# Nanobody mutations against a Clostridium YozE SAM-like domain-containing protein

The target was a YozE SAM-like domain-containing protein from Clostridium.

Target sequence: MNRIILVDEKTTFRQWIVKSYLDNNPRGDLARDVLKDVNFPNTHDYSEMVDYLRYKKACKEAMDVFRSSYRTFAKLKGLD

Starting nanobody, numbered sequentially rather than by an antibody scheme: EVQLVESGGGLVQAGGSLRLSCVASGITIKNKLLAWYRQPPGNERDWVATIQNENTLYADSVKGRFTVSRDNAKNTLYLQMNSLEPEDTATYYCWDFNNDIWGQGTLVTVSS

Co-folded model of the target and the binder:
Amino acid sequence: MNRIILVDEKTTFRQWIVKSYLDNNPRGDLARDVLKDVNFPNTHDYSEMVDYLRYKKACKEAMDVFRSSYRTFAKLKGLD
Amino acid sequence: EVQLVESGGGLVQAGGSLRLSCVASGITIKNKLLAWYRQPPGNERDWVATIQNENTLYADSVKGRFTVSRDNAKNTLYLQMNSLEPEDTATYYCWDFNNDIWGQGTLVTVSS
């Protein structure tokens, strides 16, 4: 079942991604990681989140999941 | 104005139980993604449990001992804590992910 989530313009990536916390897939893994890390940036700035993940030494797989998930998030907000 | 107020904390012996409450005002908690976190003395806040509707998820350290629930009519989130251990000592907070709002916290102290 596809779950379509309308994303309000003010919703940040952090607020959006944690809603996937039950998904049994890589996006769900990211959601659970973000839940556990209260310091994950609550920001609209993509670069700030990338910098944070590099600071935390996220592996290539985690970075790939973040970029893919962000692309989906941006589509749902009408961003490219 | 949105507020979250935690209560129910206190001193309890190891093996004991406590039930924490988080009363929300200014929002309706129905369908909201809500969570409990805790901050042990001198440490960072740790995630404890998350609930949205009937769906729950627990940190491994509390799984099987803690139960998160809510009462939509009372606009209240609960954390039932059983088989408490000294390592559970912390200030417990509820958090509303949609509004990025924390409560003031309620202190739980578990003595050995």

Every structure and every effect on binding described here was computed, not measured.

## N55A

The CDR2 mutation N55A was predicted to be harmless. Alanine gave up the packing of Asn55 against the target's Leu22 but kept the hydrogen bond to the target's Tyr21, which came from the binder's backbone and needed no particular side chain. The starting nanobody remained the working design.

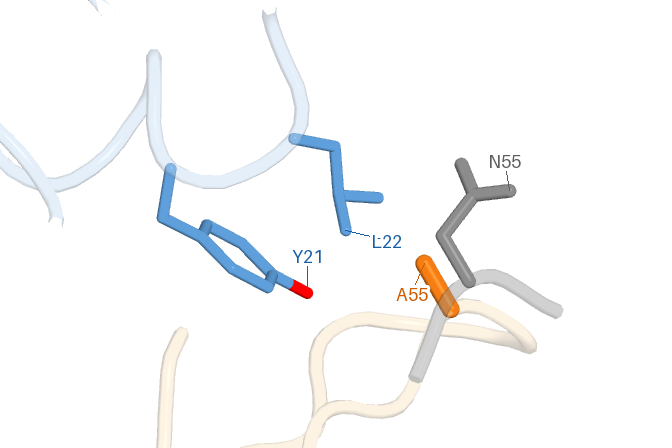
N55A near the target's Tyr21 and Leu22, with the old side chain gray, the new one orange and target residues blue. Here and below, any dashes link polar atoms that lie close in one sampled model; the text counts only contacts that most of the models share.

## I51P and N55F

Together, I51P and N55F in CDR2 were predicted to destabilize the complex, and neither was kept. Ile51 had only grazed the target's Tyr21, while Asn55 had contacted Tyr21 and Leu22. The mutant could not be placed reliably on the target. Proline may have distorted the CDR2 backbone, but the phenylalanine could also have been responsible.

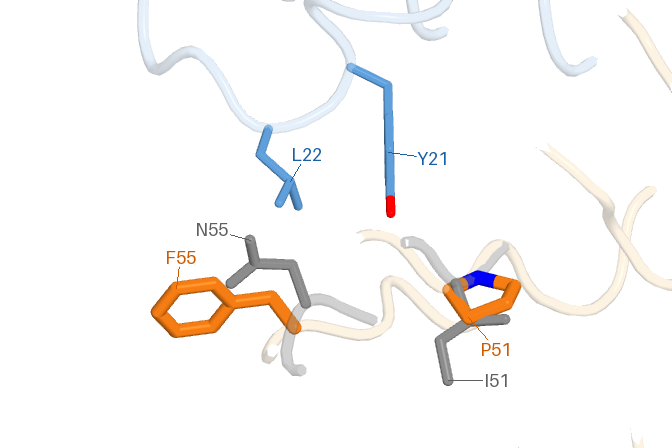
I51P and N55F near the target's Tyr21 and Leu22.

## L57M

L57M, also in CDR2, left predicted binding about the same and was not adopted. Methionine, a flexible hydrophobic residue of similar size, packed against the target's Tyr21 and Arg32 as leucine had. The backbone hydrogen bond from the binder's Gln52 to Tyr21 disappeared at no evident cost.

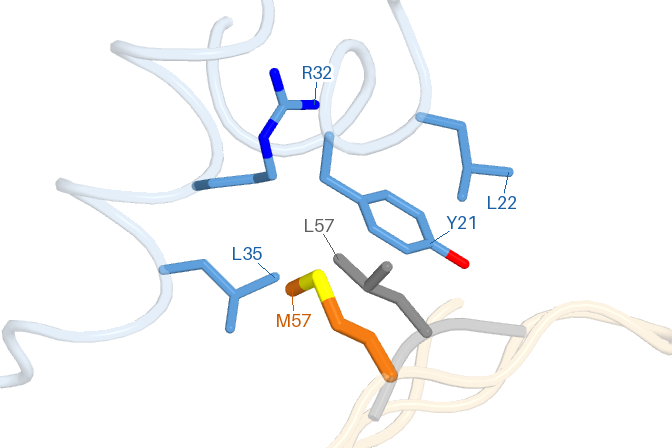
L57M with the target's Tyr21, Leu22, Arg32 and Leu35.

## T50N and D100N

Combining T50N in CDR2 with D100N in CDR3 was predicted to be harmless, and the working design stayed as it was. Asn50 rested against the target's Tyr21 like the threonine before it. Uncharged Asn100 retained the hydrogen bond to the target's Asn42 but lost the salt bridge to Arg14, suggesting that this charge pair was dispensable here.

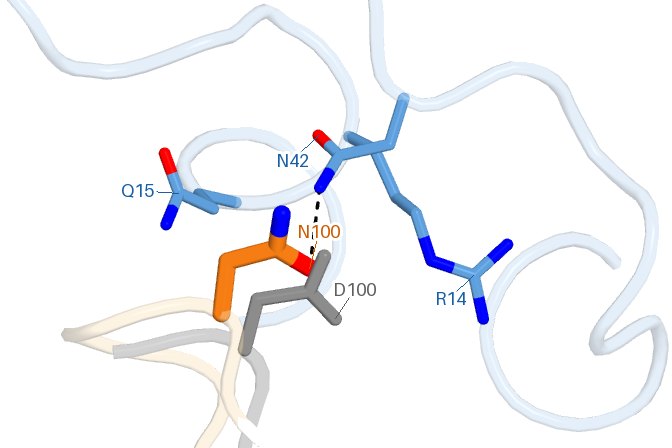
D100N with the target's Arg14, Gln15 and Asn42.

## T50V and N98E

The mutant carrying T50V and the CDR3 mutation N98E was predicted to bind better and became the working design. Valine resembles threonine in shape, with a methyl in place of the hydroxyl, and it packed against the target's Leu35 as well as Tyr21. Glu98 kept the backbone hydrogen bond that Asn98 had made to the target's Gln15. Added hydrophobic packing was a plausible explanation, although the glutamate could have contributed.

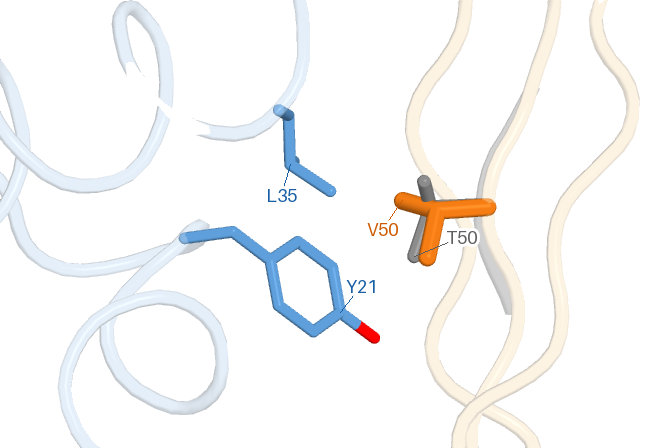
T50V beside the target's Tyr21 and Leu35.

## V50I

V50I was predicted to be harmful, so valine stayed. Isoleucine still touched the target's Tyr21 and Leu35, but the binder's framework Trp47 lost its packing on Leu35, and Asn55 lost its backbone hydrogen bond to Tyr21. The extra carbon may have crowded a space that valine already filled.

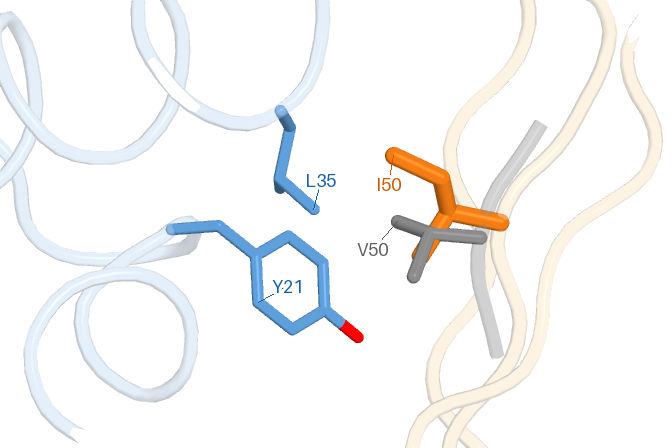
V50I beside the target's Tyr21 and Leu35.

## T56I

The CDR2 mutation T56I had no clear predicted effect and was not carried forward. Both side chains made only marginal contact with the target's Tyr21 and Leu22, so the added hydrophobic surface probably had little to pack against.

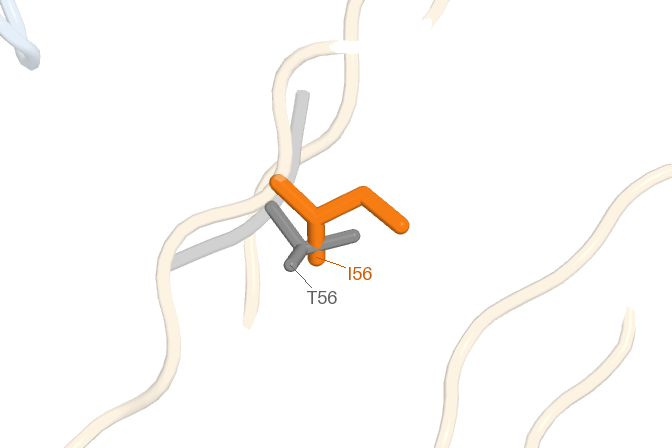
T56I, with no target residue close enough to be drawn.

## L57I

L57I was predicted to destabilize the complex severely and was discarded. Leucine had packed against the target's Tyr21 and Arg32, whereas the mutant had no dependable binding geometry. Since methionine had been tolerated, the likely problem was shape: unlike the other two, isoleucine branches right next to the backbone.

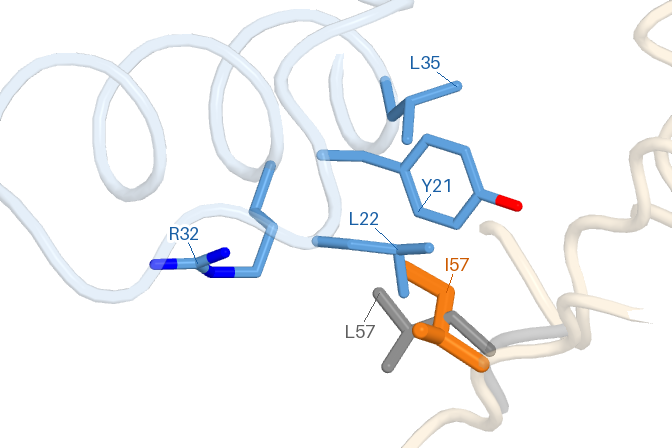
L57I with the target's Tyr21, Leu22, Arg32 and Leu35.

## Q52Y and F97Y

With Q52Y in CDR2 and F97Y in CDR3, the nanobody was predicted to bind worse, and both were dropped. Gln52 had scarcely reached the target's Tyr21 in the working design, while Tyr52 packed against it and made a backbone hydrogen bond to it. Tyr97 preserved the phenylalanine's packing on the target's Val18 and Leu35 and gained a hydrogen bond to the Leu35 backbone, but its own backbone no longer bonded to Gln15. That loss may have mattered, though the contacts did not clearly explain the decline.

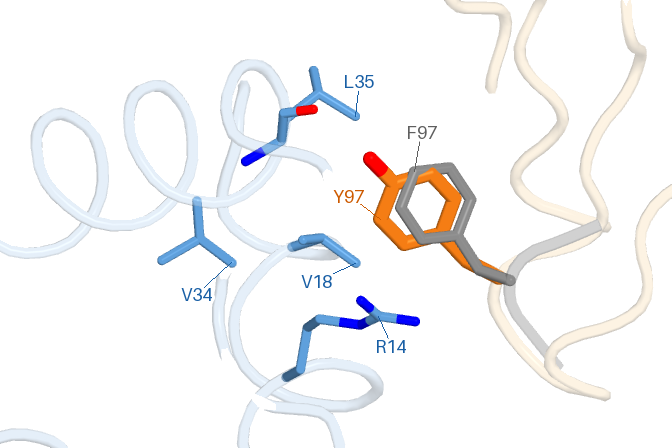
F97Y with the target's Arg14, Val18, Val34 and Leu35.

## Q52W and N55R

The CDR2 pair Q52W and N55R was predicted to stabilize the complex, and both entered the working design. Where glutamine had made little contact, the broad ring of Trp52 packed against the target's Lys19 and Tyr21, and its backbone hydrogen-bonded to Tyr21. Arg55 reproduced the asparagine's contacts with Tyr21 and Leu22. The new contacts pointed toward tryptophan, but neither mutation was tested alone.

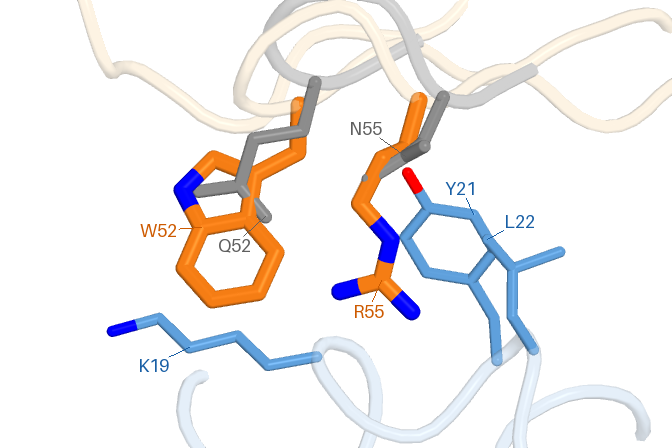
Q52W and N55R with the target's Lys19, Tyr21 and Leu22.

## F97N

On its own, F97N was predicted to stabilize the complex greatly, and it joined the working design. The phenylalanine's packing on the target's Val18 and Leu35 was lost, as was that of the binder's Trp95 on Arg14 and Val38. Asn97 instead lay against the target's Gln15, keeping the hydrogen bond from its own backbone and adding one to the backbone of Gln15. A well-placed amide apparently suited this site better than an aromatic ring.

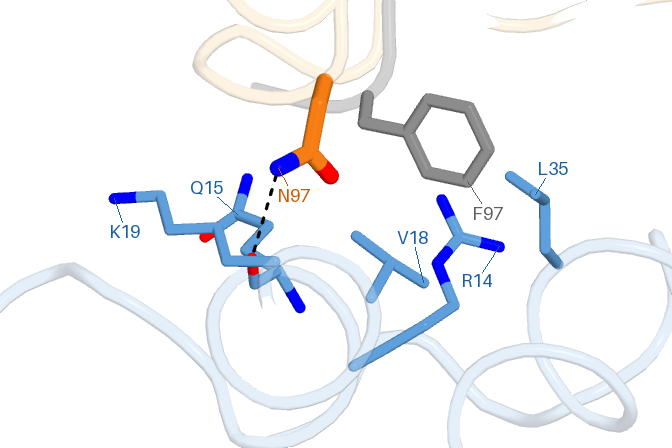
F97N with the target's Arg14, Gln15, Val18, Lys19 and Leu35.

## L33S

The CDR1 mutation L33S was predicted to be very harmful and was rejected. Leucine had packed against the target's Val18, Lys19 and Tyr21, while the small, polar serine made no lasting contact, probably leaving a hydrophobic patch uncovered. The binder's Asp100 also lost its salt bridge to Arg14, and a new one between the binder's Glu98 and the target's Lys19 did not compensate.

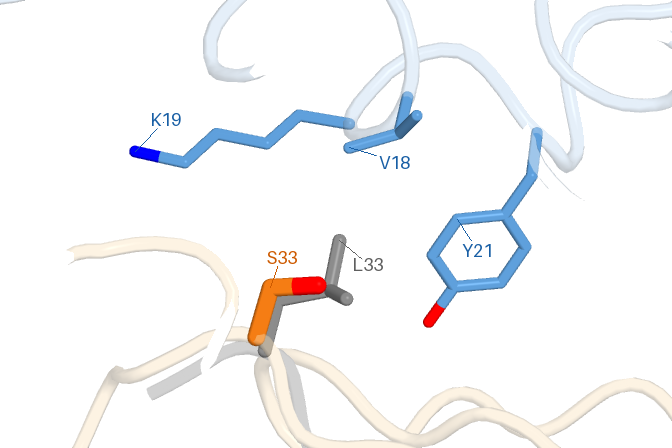
L33S with the target's Val18, Lys19 and Tyr21.

## N97F and E98N

Restoring the starting residues through N97F and E98N gave a mutant predicted to bind far worse, which was set aside. Phe97 again packed on the target's Val18 and Leu35, and the binder's Trp95 on Arg14. Both mutated positions still bonded to the target's Gln15 through their backbones, but the asparagine's packing on Gln15 and its bond to the Gln15 backbone were gone. Given the effect of F97N alone, position 97 probably explained much of the decline.

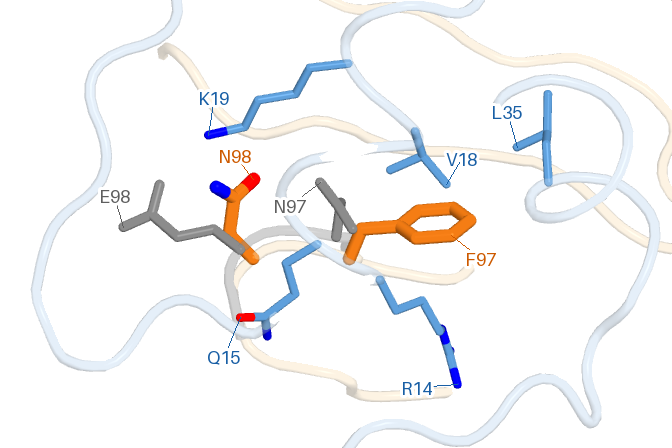
N97F and E98N with the target's Arg14, Gln15, Val18, Lys19 and Leu35.

## R55A and N97Q

R55A with N97Q was predicted to destabilize the complex sharply, and neither was retained. Ala55 kept the backbone hydrogen bond to the target's Tyr21, but both it and the binder's Leu57 lost contact with Leu22. Gln97 made the same kinds of contact with the target's Gln15 as asparagine, while the binder's Asp100 lost its salt bridge to Arg14. The longer amide may have shifted CDR3. Alanine had been tolerated at 55 earlier, but in a different background, so the cause remained uncertain.

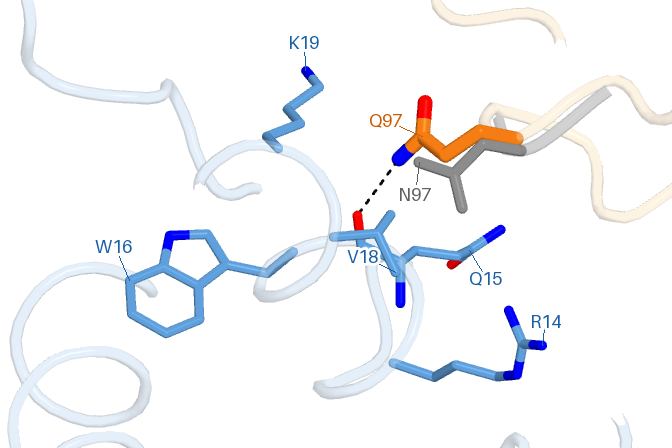
N97Q with the target's Arg14, Gln15, Trp16, Val18 and Lys19.

## V50T and N97D

Pairing V50T with N97D was predicted to be harmful, leaving the working design unchanged. Thr50 packed on the target's Tyr21 but no longer on Leu35. Asp97 kept its packing and its own backbone's hydrogen bond with the target's Gln15, but lost the bond to the Gln15 backbone, plausibly because aspartate lacks the amide's hydrogen donor. Either loss could have contributed.

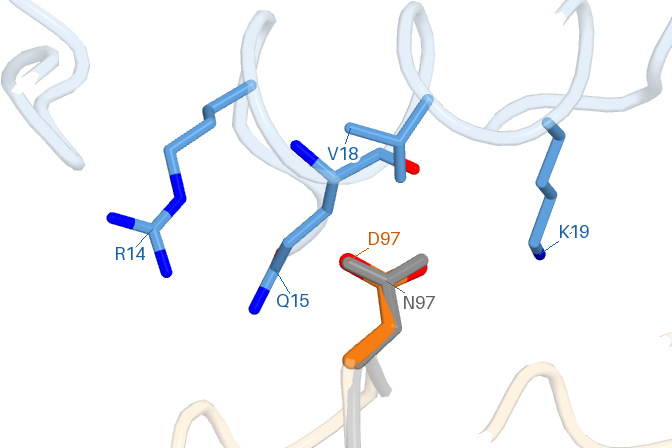
N97D with the target's Arg14, Gln15, Val18 and Lys19.

## L33I and L57I

The double mutant with L33I and L57I was predicted to bind much worse and was not kept. Ile33 held on to the target's Val18 and Lys19 but lost Tyr21, and Ile57 held Tyr21 and Arg32 but lost Leu22. The binder's Asp100 and Trp102 also lost their contacts with Arg14 and Val38, respectively. Because L57I alone had been severely harmful, the cost of L33I could not be judged.

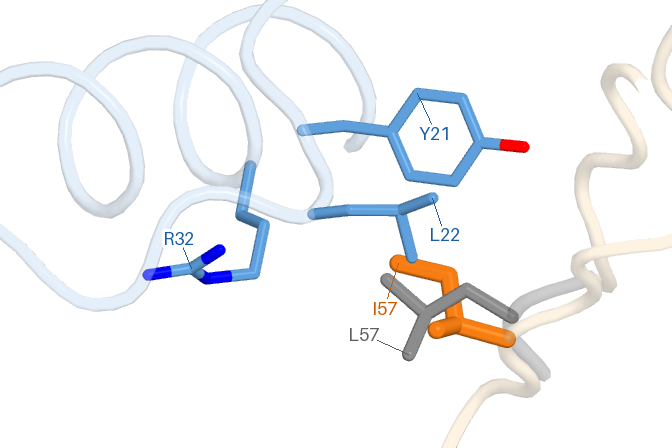
L57I with the target's Tyr21, Leu22 and Arg32.

## Final design and what the predictions favored

The best design carried T50V, Q52W, N55R, F97N and N98E. It was predicted to bind far better than the starting nanobody, with a confidently modelled interface.

Final sequence: EVQLVESGGGLVQAGGSLRLSCVASGITIKNKLLAWYRQPPGNERDWVAVIWNERTLYADSVKGRFTVSRDNAKNTLYLQMNSLEPEDTATYYCWDNENDIWGQGTLVTVSS

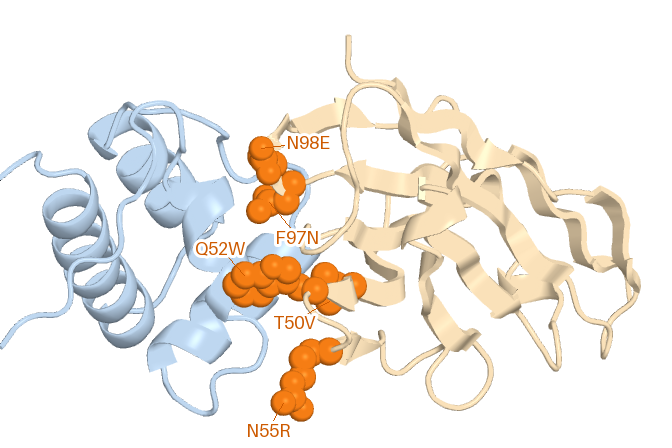
The final complex, with the target pale blue, the binder pale orange and side chains that differed from the start as orange spheres.

The predictions favored closely fitted hydrophobic side chains around the target's Val18, Lys19, Tyr21 and Leu35: leucine at binder positions 33 and 57, valine at 50, and tryptophan at 52, the last supported only together with Arg55. Methionine was tolerated at 57. Facing the target's Gln15, the clearest preference was for a short amide, Asn97, able to hydrogen-bond to the target's backbone.

The binder's Arg55 and Glu98 made their hydrogen bonds through the backbone, so the value of their charges was not established. Its Asp100 paired with the target's Arg14 and Asn42, although asparagine had been tolerated there in an early double mutant. The framework residues Tyr37, Arg45, Trp47 and Trp102 covered the target's Leu35, Lys36 and Val38 and were never varied.

The predictions argued against serine at binder position 33, isoleucine at 50 or 57, and a return to phenylalanine at 97. Proline at 51, phenylalanine at 55, and tyrosine, glutamine or aspartate at 97 appeared only in unfavorable double mutants, so the case against each was less certain.